Designing a minibinder against a DUF2948 domain-containing protein

How can a small protein cover a surface that mixes exposed hydrocarbon, an open strand edge and several acidic side chains? Nonpolar groups favor burial, while backbone amides and charges need new partners if they give up their water. This site on a DUF2948 domain-containing protein from a Paracoccaceae bacterium poses both problems at once.

Target sequence: MTVVLKKQGRKINLKAETNEDLLIMATLTQDALIKITNVKWAKKKKRFLILMTRFCWELDDSVLSNIKNSQRTNSIMSFDTVLAVRSKGIDQYNTNIILSLLTIKFHDSINRGKEIELIFSGGGNIILSVECIDIILKDVSKKFQSTASSIPTHSVINSDD

Starting binder, 71 residues: DEEITIKLLSVTKEKDDNGVLVPVYLFDISTTRTSSSGRTRTTRRRVRIRNPNGNLRELLRRLFRLARRRR

Co-folded model of the target and the binder:
Amino acid sequence: MTVVLKKQGRKINLKAETNEDLLIMATLTQDALIKITNVKWAKKKKRFLILMTRFCWELDDSVLSNIKNSQRTNSIMSFDTVLAVRSKGIDQYNTNIILSLLTIKFHDSINRGKEIELIFSGGGNIILSVECIDIILKDVSKKFQSTASSIPTHSVINSDD
Amino acid sequence: DEEITIKLLSVTKEKDDNGVLVPVYLFDISTTRTSSSGRTRTTRRRVRIRNPNGNLRELLRRLFRLARRRR
């Protein structure tokens, strides 16, 4: 796992290549809010993209106890080597659905191969068939408090390059 | 500008004073500094973090605190 911290904001830019890396990334993204319309599969590029509002779990307890400090940031999570995408328990007809990420698991089985499972509170999941773990988590905004309009409405994802 | 790269090298288990196995995380922290003249300089250090209660959130807070400190 590689984390790049910039001087001005401690923005995360993190790559996961192993299951141990994925566990750390899953911890950083626990309780992240994801509007269903901010999930995109670029099938030809084998890339699955999520724009999320994540809680900044990595901040010190002293920062978290200060109610005026920002606690969330907008982040892009990018999965490469994605061969197939399926889902359960997600109402695709309601584009206003906001998913809350519970955890991310990796499965490697003889019968199904390598899969990354995104598990949401409320019981829904998204399952990615992958060639390997190749995931980037990148913070793309300043931190802000979760009590404001904390769900990102800006869908500027430059995935059509 | 200053970039800090953190790499997880290993997760092992070590006995504490009571004989209980505790996860120990080994990280490599690299700091790259770019001067105003454009020269870059990279320093590296390794840190070991014991995680006796298995709380990954606490582990990450300690890790990022250590990575942020230059000394």

At the outset, Ile4 and Ile6 in the binder's first strand form backbone hydrogen bonds with target Leu5 and Val3. The binder's helix lays Leu56, Leu60 and Phe64 against largely nonpolar surface and presents arginines to the polar stretches. Each candidate alters the template, meaning the best design so far, and is compared with it. All structures and effects here are computed, and none has been checked by experiment.

1. What follows from L60H, in the binder's helix? Result: Predicted affinity decreases sharply, and the template stays. Leu60 rests against target Ile24, Thr27 and Leu28, whereas with histidine the complex cannot be placed reliably. There are no new contacts to examine, but a polar, rigid ring is plausibly a poor fit for this mostly hydrocarbon patch.

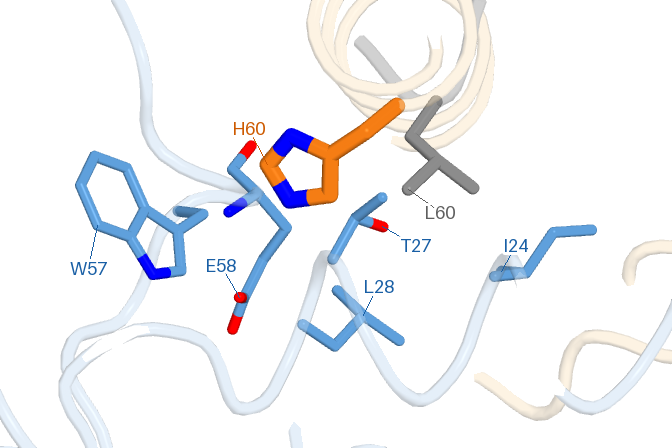
L60H beside target Ile24, Thr27, Leu28, Trp57 and Glu58, with the old side chain in gray, the new one in orange and target residues in blue. Throughout, dashed lines are the polar contacts of just the one model drawn; a bond that most other predictions lack is treated as absent in the text.

2. Does it matter if E2D shortens an acidic side chain in the binder's opening loop? Result: The substitution is expected to enhance affinity, and Asp2 enters the template. Glutamate and aspartate carry the same charge, and both only graze target Leu5, Lys6 and Lys7. The contacts do not explain the gain.

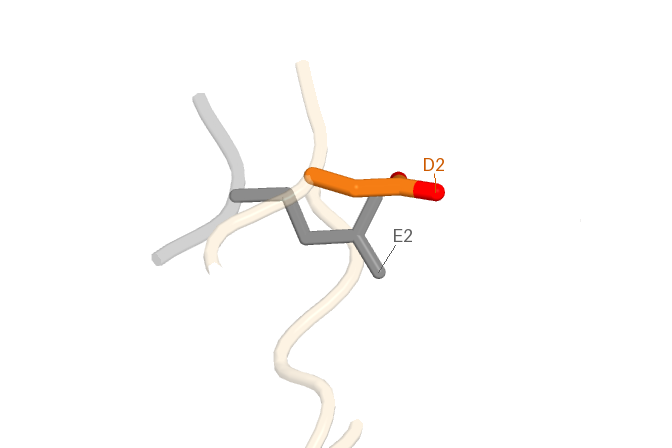
E2D, with no target residue near enough to be drawn.

3. Can histidine stand in for a helix arginine, as in R61H? Result: Predicted affinity decreases, so Arg61 stays. The arginine hydrogen bonds to the backbone of target Trp57 and lies against Glu58 and Asp60. Histidine keeps the bond and the Glu58 contact and adds a bond to the Leu59 backbone, but it loses Asp60. Hydrogen bonding alone seems insufficient, and this acidic loop may prefer a long, positively charged side chain.

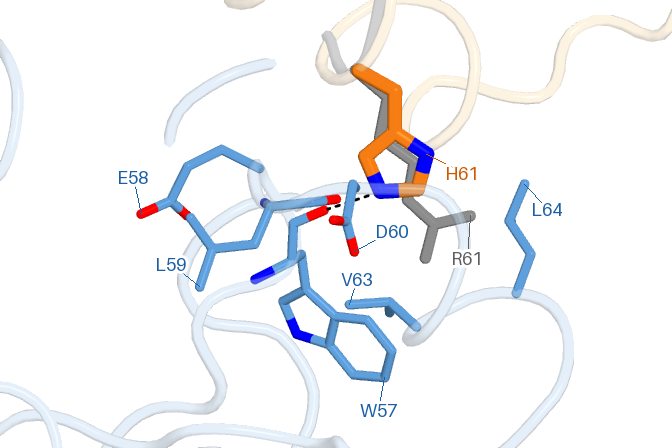
R61H with target Trp57, Glu58, Leu59, Asp60, Val63 and Leu64.

4. How does a small amide fare at the same position, in R61N? Result: This candidate is expected to reduce affinity and is set aside. Asn61 merely brushes target Trp57 and Glu58, giving up arginine's backbone hydrogen bond and its packing against Glu58 and Asp60. Like histidine, asparagine lacks arginine's reach and dependable charge, which may account for both results.

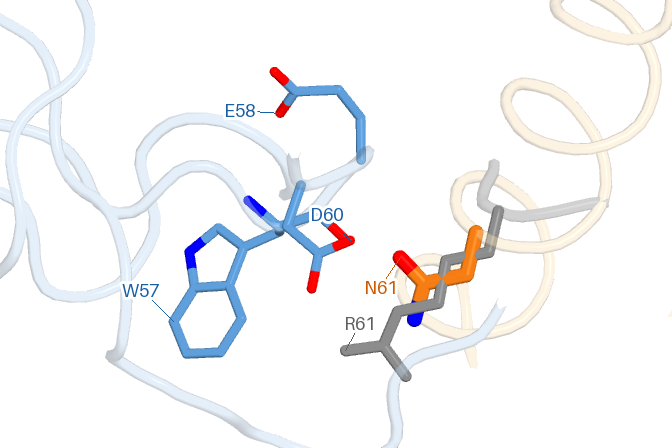
R61N with target Trp57, Glu58 and Asp60.

5. What does one added hydroxyl do when F64Y alters the helix? Result: Predicted affinity decreases, and the template keeps Phe64. Phenylalanine contacts target Leu5, Ile12 and Glu58. Tyrosine retains Leu5 and Glu58 but exchanges Ile12 for Arg10 and Leu59. The hydroxyl may be costly to bury, drawing the ring away from its nonpolar seat.

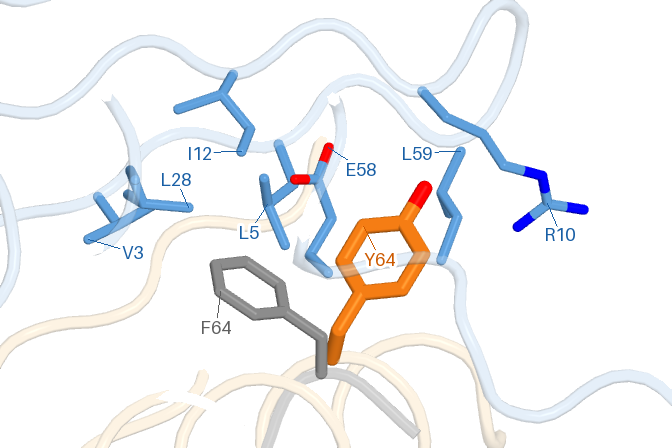
F64Y with target Val3, Leu5, Arg10, Ile12, Leu28, Glu58 and Leu59.

6. What happens when Y25W enlarges a ring on the binder's second strand? Result: Predicted affinity increases, and Trp25 is carried forward. Tyr25 has no consistent contact with the target, while tryptophan reaches target Ile24. Binder Ile6 also gains packing against target Val3. The broader indole ring probably helps by covering nonpolar surface that tyrosine does not steadily cover.

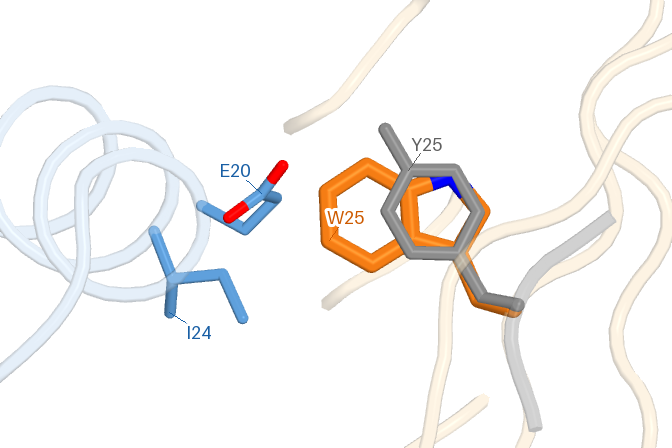
Y25W with target Glu20 and Ile24.

7. Does a more flexible helix side chain make a difference in L56M? Result: Predicted affinity is essentially unchanged, and Leu56 remains. Leucine sits against target Leu23 and Thr27, and methionine extends that contact to Ile24. Meanwhile, binder Ile6 loses its packing on target Val3. The gain and loss may offset each other, and either nonpolar residue appears acceptable here.

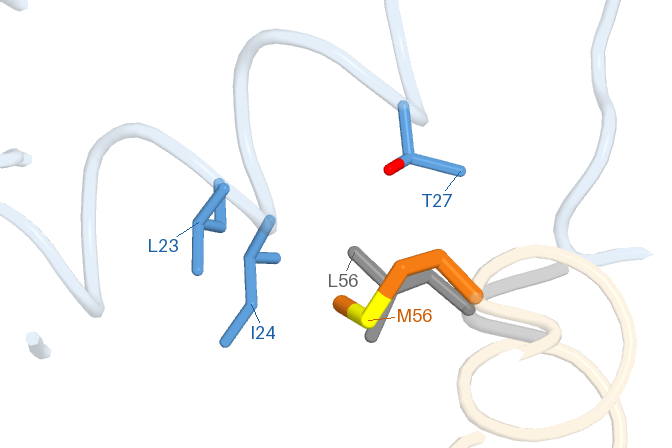
L56M with target Leu23, Ile24 and Thr27.

8. Can an aliphatic side chain replace the helix's aromatic ring, as in F64L? Result: The substitution is expected to reduce affinity and is not kept. In the current template, Phe64 spans target Val3, Leu5, Ile12 and Glu58, but leucine reaches only Leu5 and Glu58. Binder Ile6 and Phe27 also lose their packing on target Val3 and Ile24, respectively. Both leucine and tyrosine give up Ile12, suggesting that this spot prefers a side chain that is both large and wholly nonpolar.

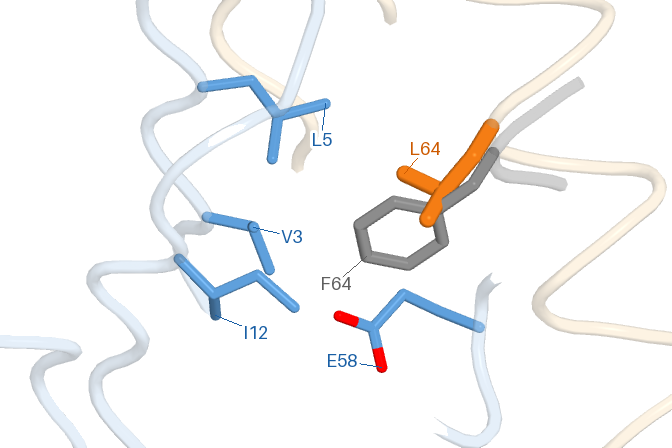
F64L with target Val3, Leu5, Ile12 and Glu58.

9. What is the joint effect of E3L and F27Y in the strands and R65H in the helix? Result: Predicted affinity decreases steeply, and none of them is adopted. Leu3 keeps glutamate's contact with target Val4 but loses Lys6. Tyr27 only skims target Ile24, against which Phe27 packs, and His65 lacks arginine's salt bridge to target Asp60. Although binder Leu60 gains contact with target Trp57 and Glu58, the backbone hydrogen bonds from binder Ile4, Ile6 and Leu8 to target Leu5, Val3 and Met1 disappear. That loss of strand pairing is a likely cause, but it cannot be assigned to any one substitution.

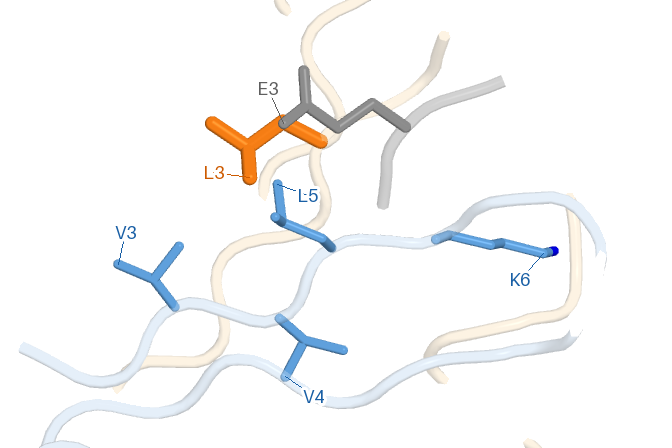
E3L with target Val3, Val4, Leu5 and Lys6.

10. How does R61N behave now that the template contains Trp25? Result: Once again, predicted affinity decreases and Arg61 is retained. Asparagine hydrogen bonds to the backbone of target Asp60, replacing arginine's bond to Trp57 and its contact with Glu58. Binder Arg65 loses its salt bridge to target Asp60, while binder Arg68 leaves the backbone of target Gly9 and approaches the like-charged Arg10. The new hydrogen bond apparently cannot make up for the missing arginine and the disturbance around it.

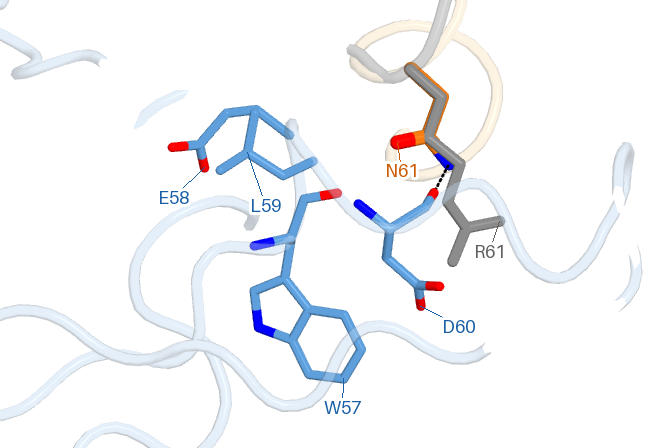
R61N with target Trp57, Glu58, Leu59 and Asp60.

11. What comes of trading another helix arginine for an aromatic ring in R57F? Result: This candidate is expected to reduce affinity, leaving the template as it is. Arg57 hydrogen bonds to target Gln30 and leans on Trp57. Phenylalanine packs against Thr27, Gln30 and Trp57 but cannot make that bond, and binder Arg68 loses its bond to the backbone of target Gly9. Extra packing seems a poor exchange for a charged, hydrogen-bonding group here.

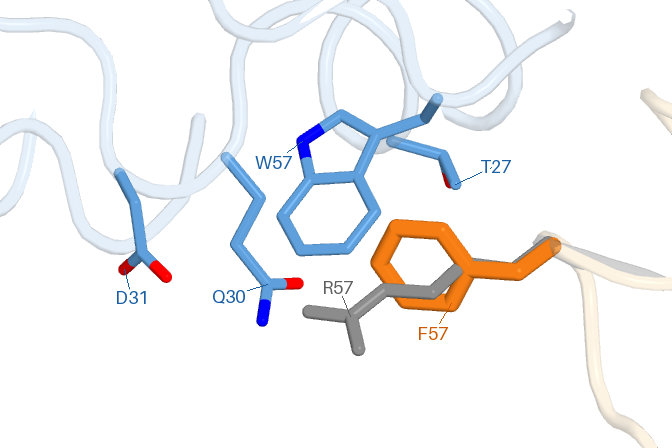
R57F with target Thr27, Gln30, Asp31 and Trp57.

12. What does removing a charge from the first strand do in K7Q? Result: Predicted affinity holds about level, and Lys7 stays. Either side chain makes only glancing contact with target Met1 and Thr2, so little appears to depend on it. Elsewhere, binder Arg68 trades its bond to the backbone of target Gly9 for a salt bridge with Asp60, while also nearing the positive Arg10.

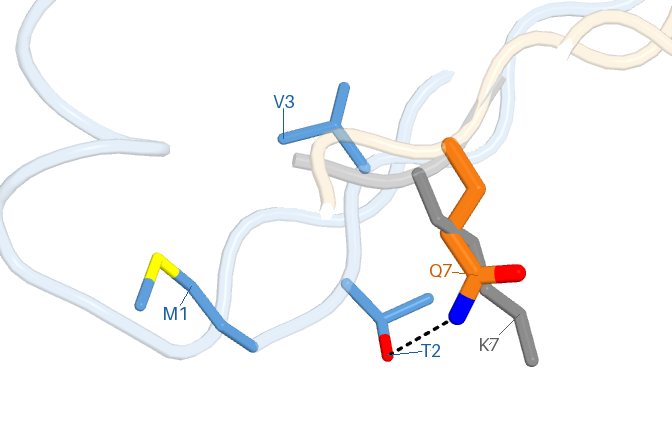
K7Q with target Met1, Thr2 and Val3.

13. How does a bulky ring near the start of that strand perform, in E3W? Result: Predicted affinity decreases, so Glu3 is kept. Both residues lie against target Val4 and Lys6, although binder Val11 loses contact with target Glu20 in this candidate. The local contacts offer no clear explanation. One possibility is that the positive Lys6 favors an acidic neighbor.

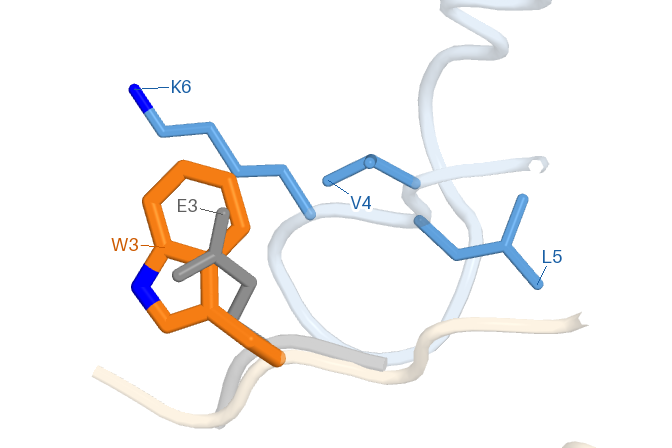
E3W with target Val4, Leu5 and Lys6.

14. What if the helix takes an aliphatic residue through R57L? Result: The substitution is expected to reduce affinity, and Arg57 remains. Leucine preserves the contact with target Trp57 but forfeits the hydrogen bond to Gln30. Binder Trp25 gains contact with target Glu20, and binder Ile6 loses packing on target Val3. Since leucine and phenylalanine both fall short, arginine's polar, charged tip probably matters.

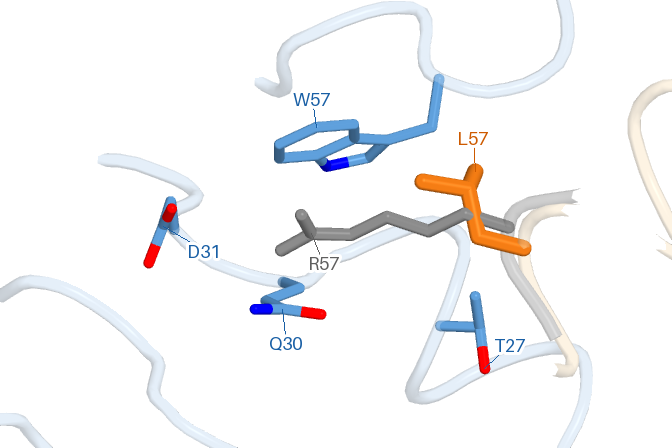
R57L with target Thr27, Gln30, Asp31 and Trp57.

15. Does added size count farther along the first strand, in V11Y? Result: No appreciable change in affinity is predicted, and the template keeps Val11. Valine and tyrosine both rest on target Glu20, while binder Arg61 loses its hydrogen bond to the backbone of target Trp57. The larger ring finds no additional partner, which may be why it brings no benefit.

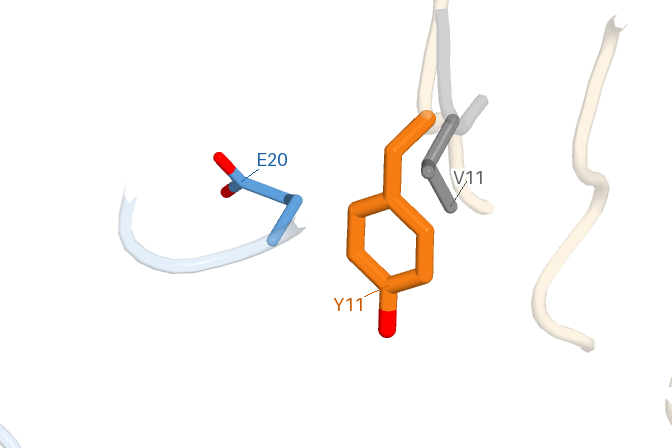
V11Y with target Glu20.

16. What happens when I6F and V11Q in the first strand accompany F64Y in the helix? Result: A large decrease in affinity is predicted, and the template stands. In the template, Ile6 pairs with and packs against target Val3, Val11 touches target Glu20, and Phe64 covers target Val3, Leu5, Ile12 and Glu58. The candidate yields no trustworthy binding arrangement to compare. F64Y alone is unfavorable in an earlier template and may contribute, but the share of each substitution is unknown.

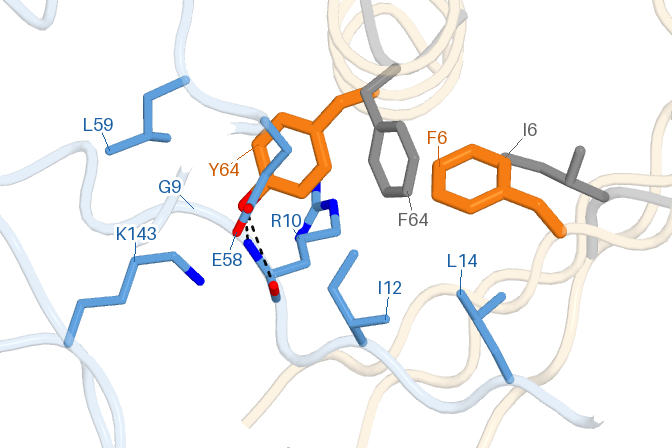
F64Y and I6F with target Gly9, Arg10, Ile12, Leu14, Glu58, Leu59 and Lys143.

17. How do T5V in the first strand and L56M and L60V in the helix act together? Result: The combination is expected to enhance affinity, and all three join the template. Val5, like threonine, only grazes target Thr2, Val3 and Val4. Met56 adds target Ile24 to leucine's contacts with Leu23 and Thr27, and Val60 keeps target Thr27 and Leu28 while adding Glu58. Binder Trp25 gains target Glu20 and Leu23, binder Arg68 switches its backbone partner from target Gly9 to Glu58, and binder Arg61 loses packing on Glu58. The nonpolar face may settle into a better fit. L56M alone is neutral, so the gain appears to need at least one of the other substitutions, though neither is tested separately.

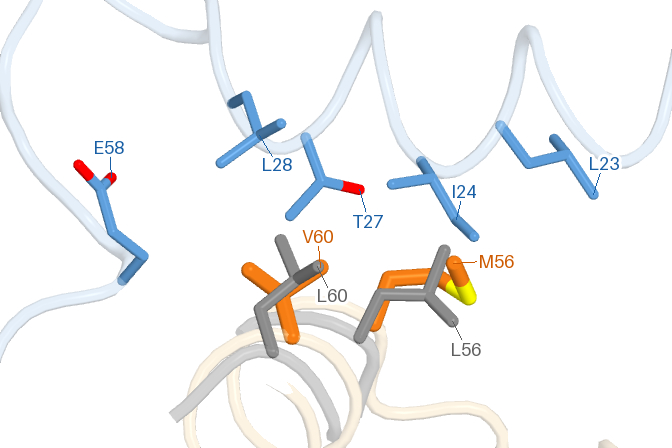
L60V and L56M with target Leu23, Ile24, Thr27, Leu28 and Glu58.

18. What follows from combining E3G and V5S in the first strand with R57E in the helix? Result: Predicted affinity decreases greatly, and the template is unchanged. In this template, Glu3 packs against target Val4 and Lys6 and forms a salt bridge with the latter, whereas glycine only brushes Leu5. Ser5, like Val5, hardly engages the target. Glu57 retains the hydrogen bond to target Gln30 and the contact with Trp57, but it loses arginine's salt bridge to Asp31. Binder Phe27 also leaves target Met1. Lost charge pairing and a more flexible strand are both plausible causes, and this candidate cannot separate them.

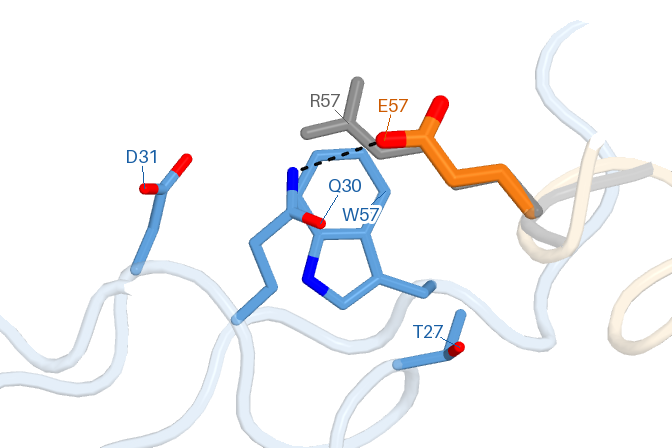
R57E with target Thr27, Gln30, Asp31 and Trp57.

The best design overall is candidate 17, which carries E2D, T5V, Y25W, L56M and L60V. Its interface is modelled with confidence, and its predicted affinity is far higher than that of the starting binder.

Final binder: DDEIVIKLLSVTKEKDDNGVLVPVWLFDISTTRTSSSGRTRTTRRRVRIRNPNGNMRELVRRLFRLARRRR

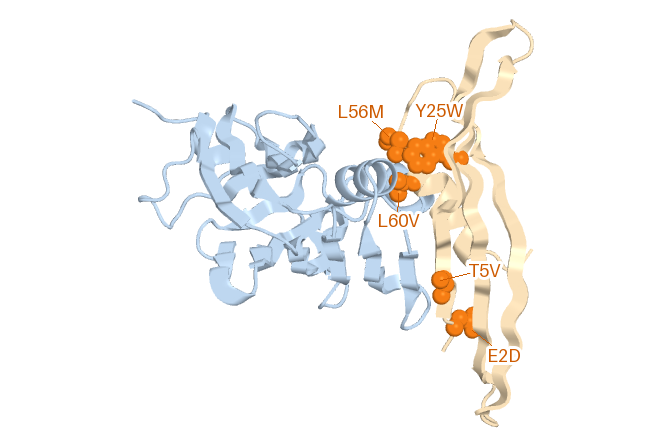
The whole final complex, with the target in pale blue, the binder in pale orange and side chains that differ from the start as orange spheres.

What, then, does this target want? The predictions favor a strand paired through binder Ile4, Ile6 and Leu8 with target Leu5, Val3 and Met1. Beside it, they favor continuous nonpolar cover: Trp25 and Phe27 over target Ile24, leucine or methionine at binder position 56, and an aliphatic residue at binder position 60 against target Thr27 and Leu28. Binder position 64 does best with phenylalanine, which reaches target Val3, Leu5 and Ile12.

Around this core, the predictions favor matched charges, with binder Glu3 beside target Lys6, binder Arg57 at target Gln30 and Asp31, and binder Arg61 along the target's acidic stretch from Glu58 to Asp61. Aspartate is preferred to glutamate at binder position 2 for reasons the contacts do not reveal, while positions 7 and 11 tolerate the single substitutions tried. The predictions argue against histidine at position 60, tyrosine or leucine at 64, tryptophan at 3, nonpolar replacements at 57, shorter neutral residues at 61, and combinations that undo the strand pairing.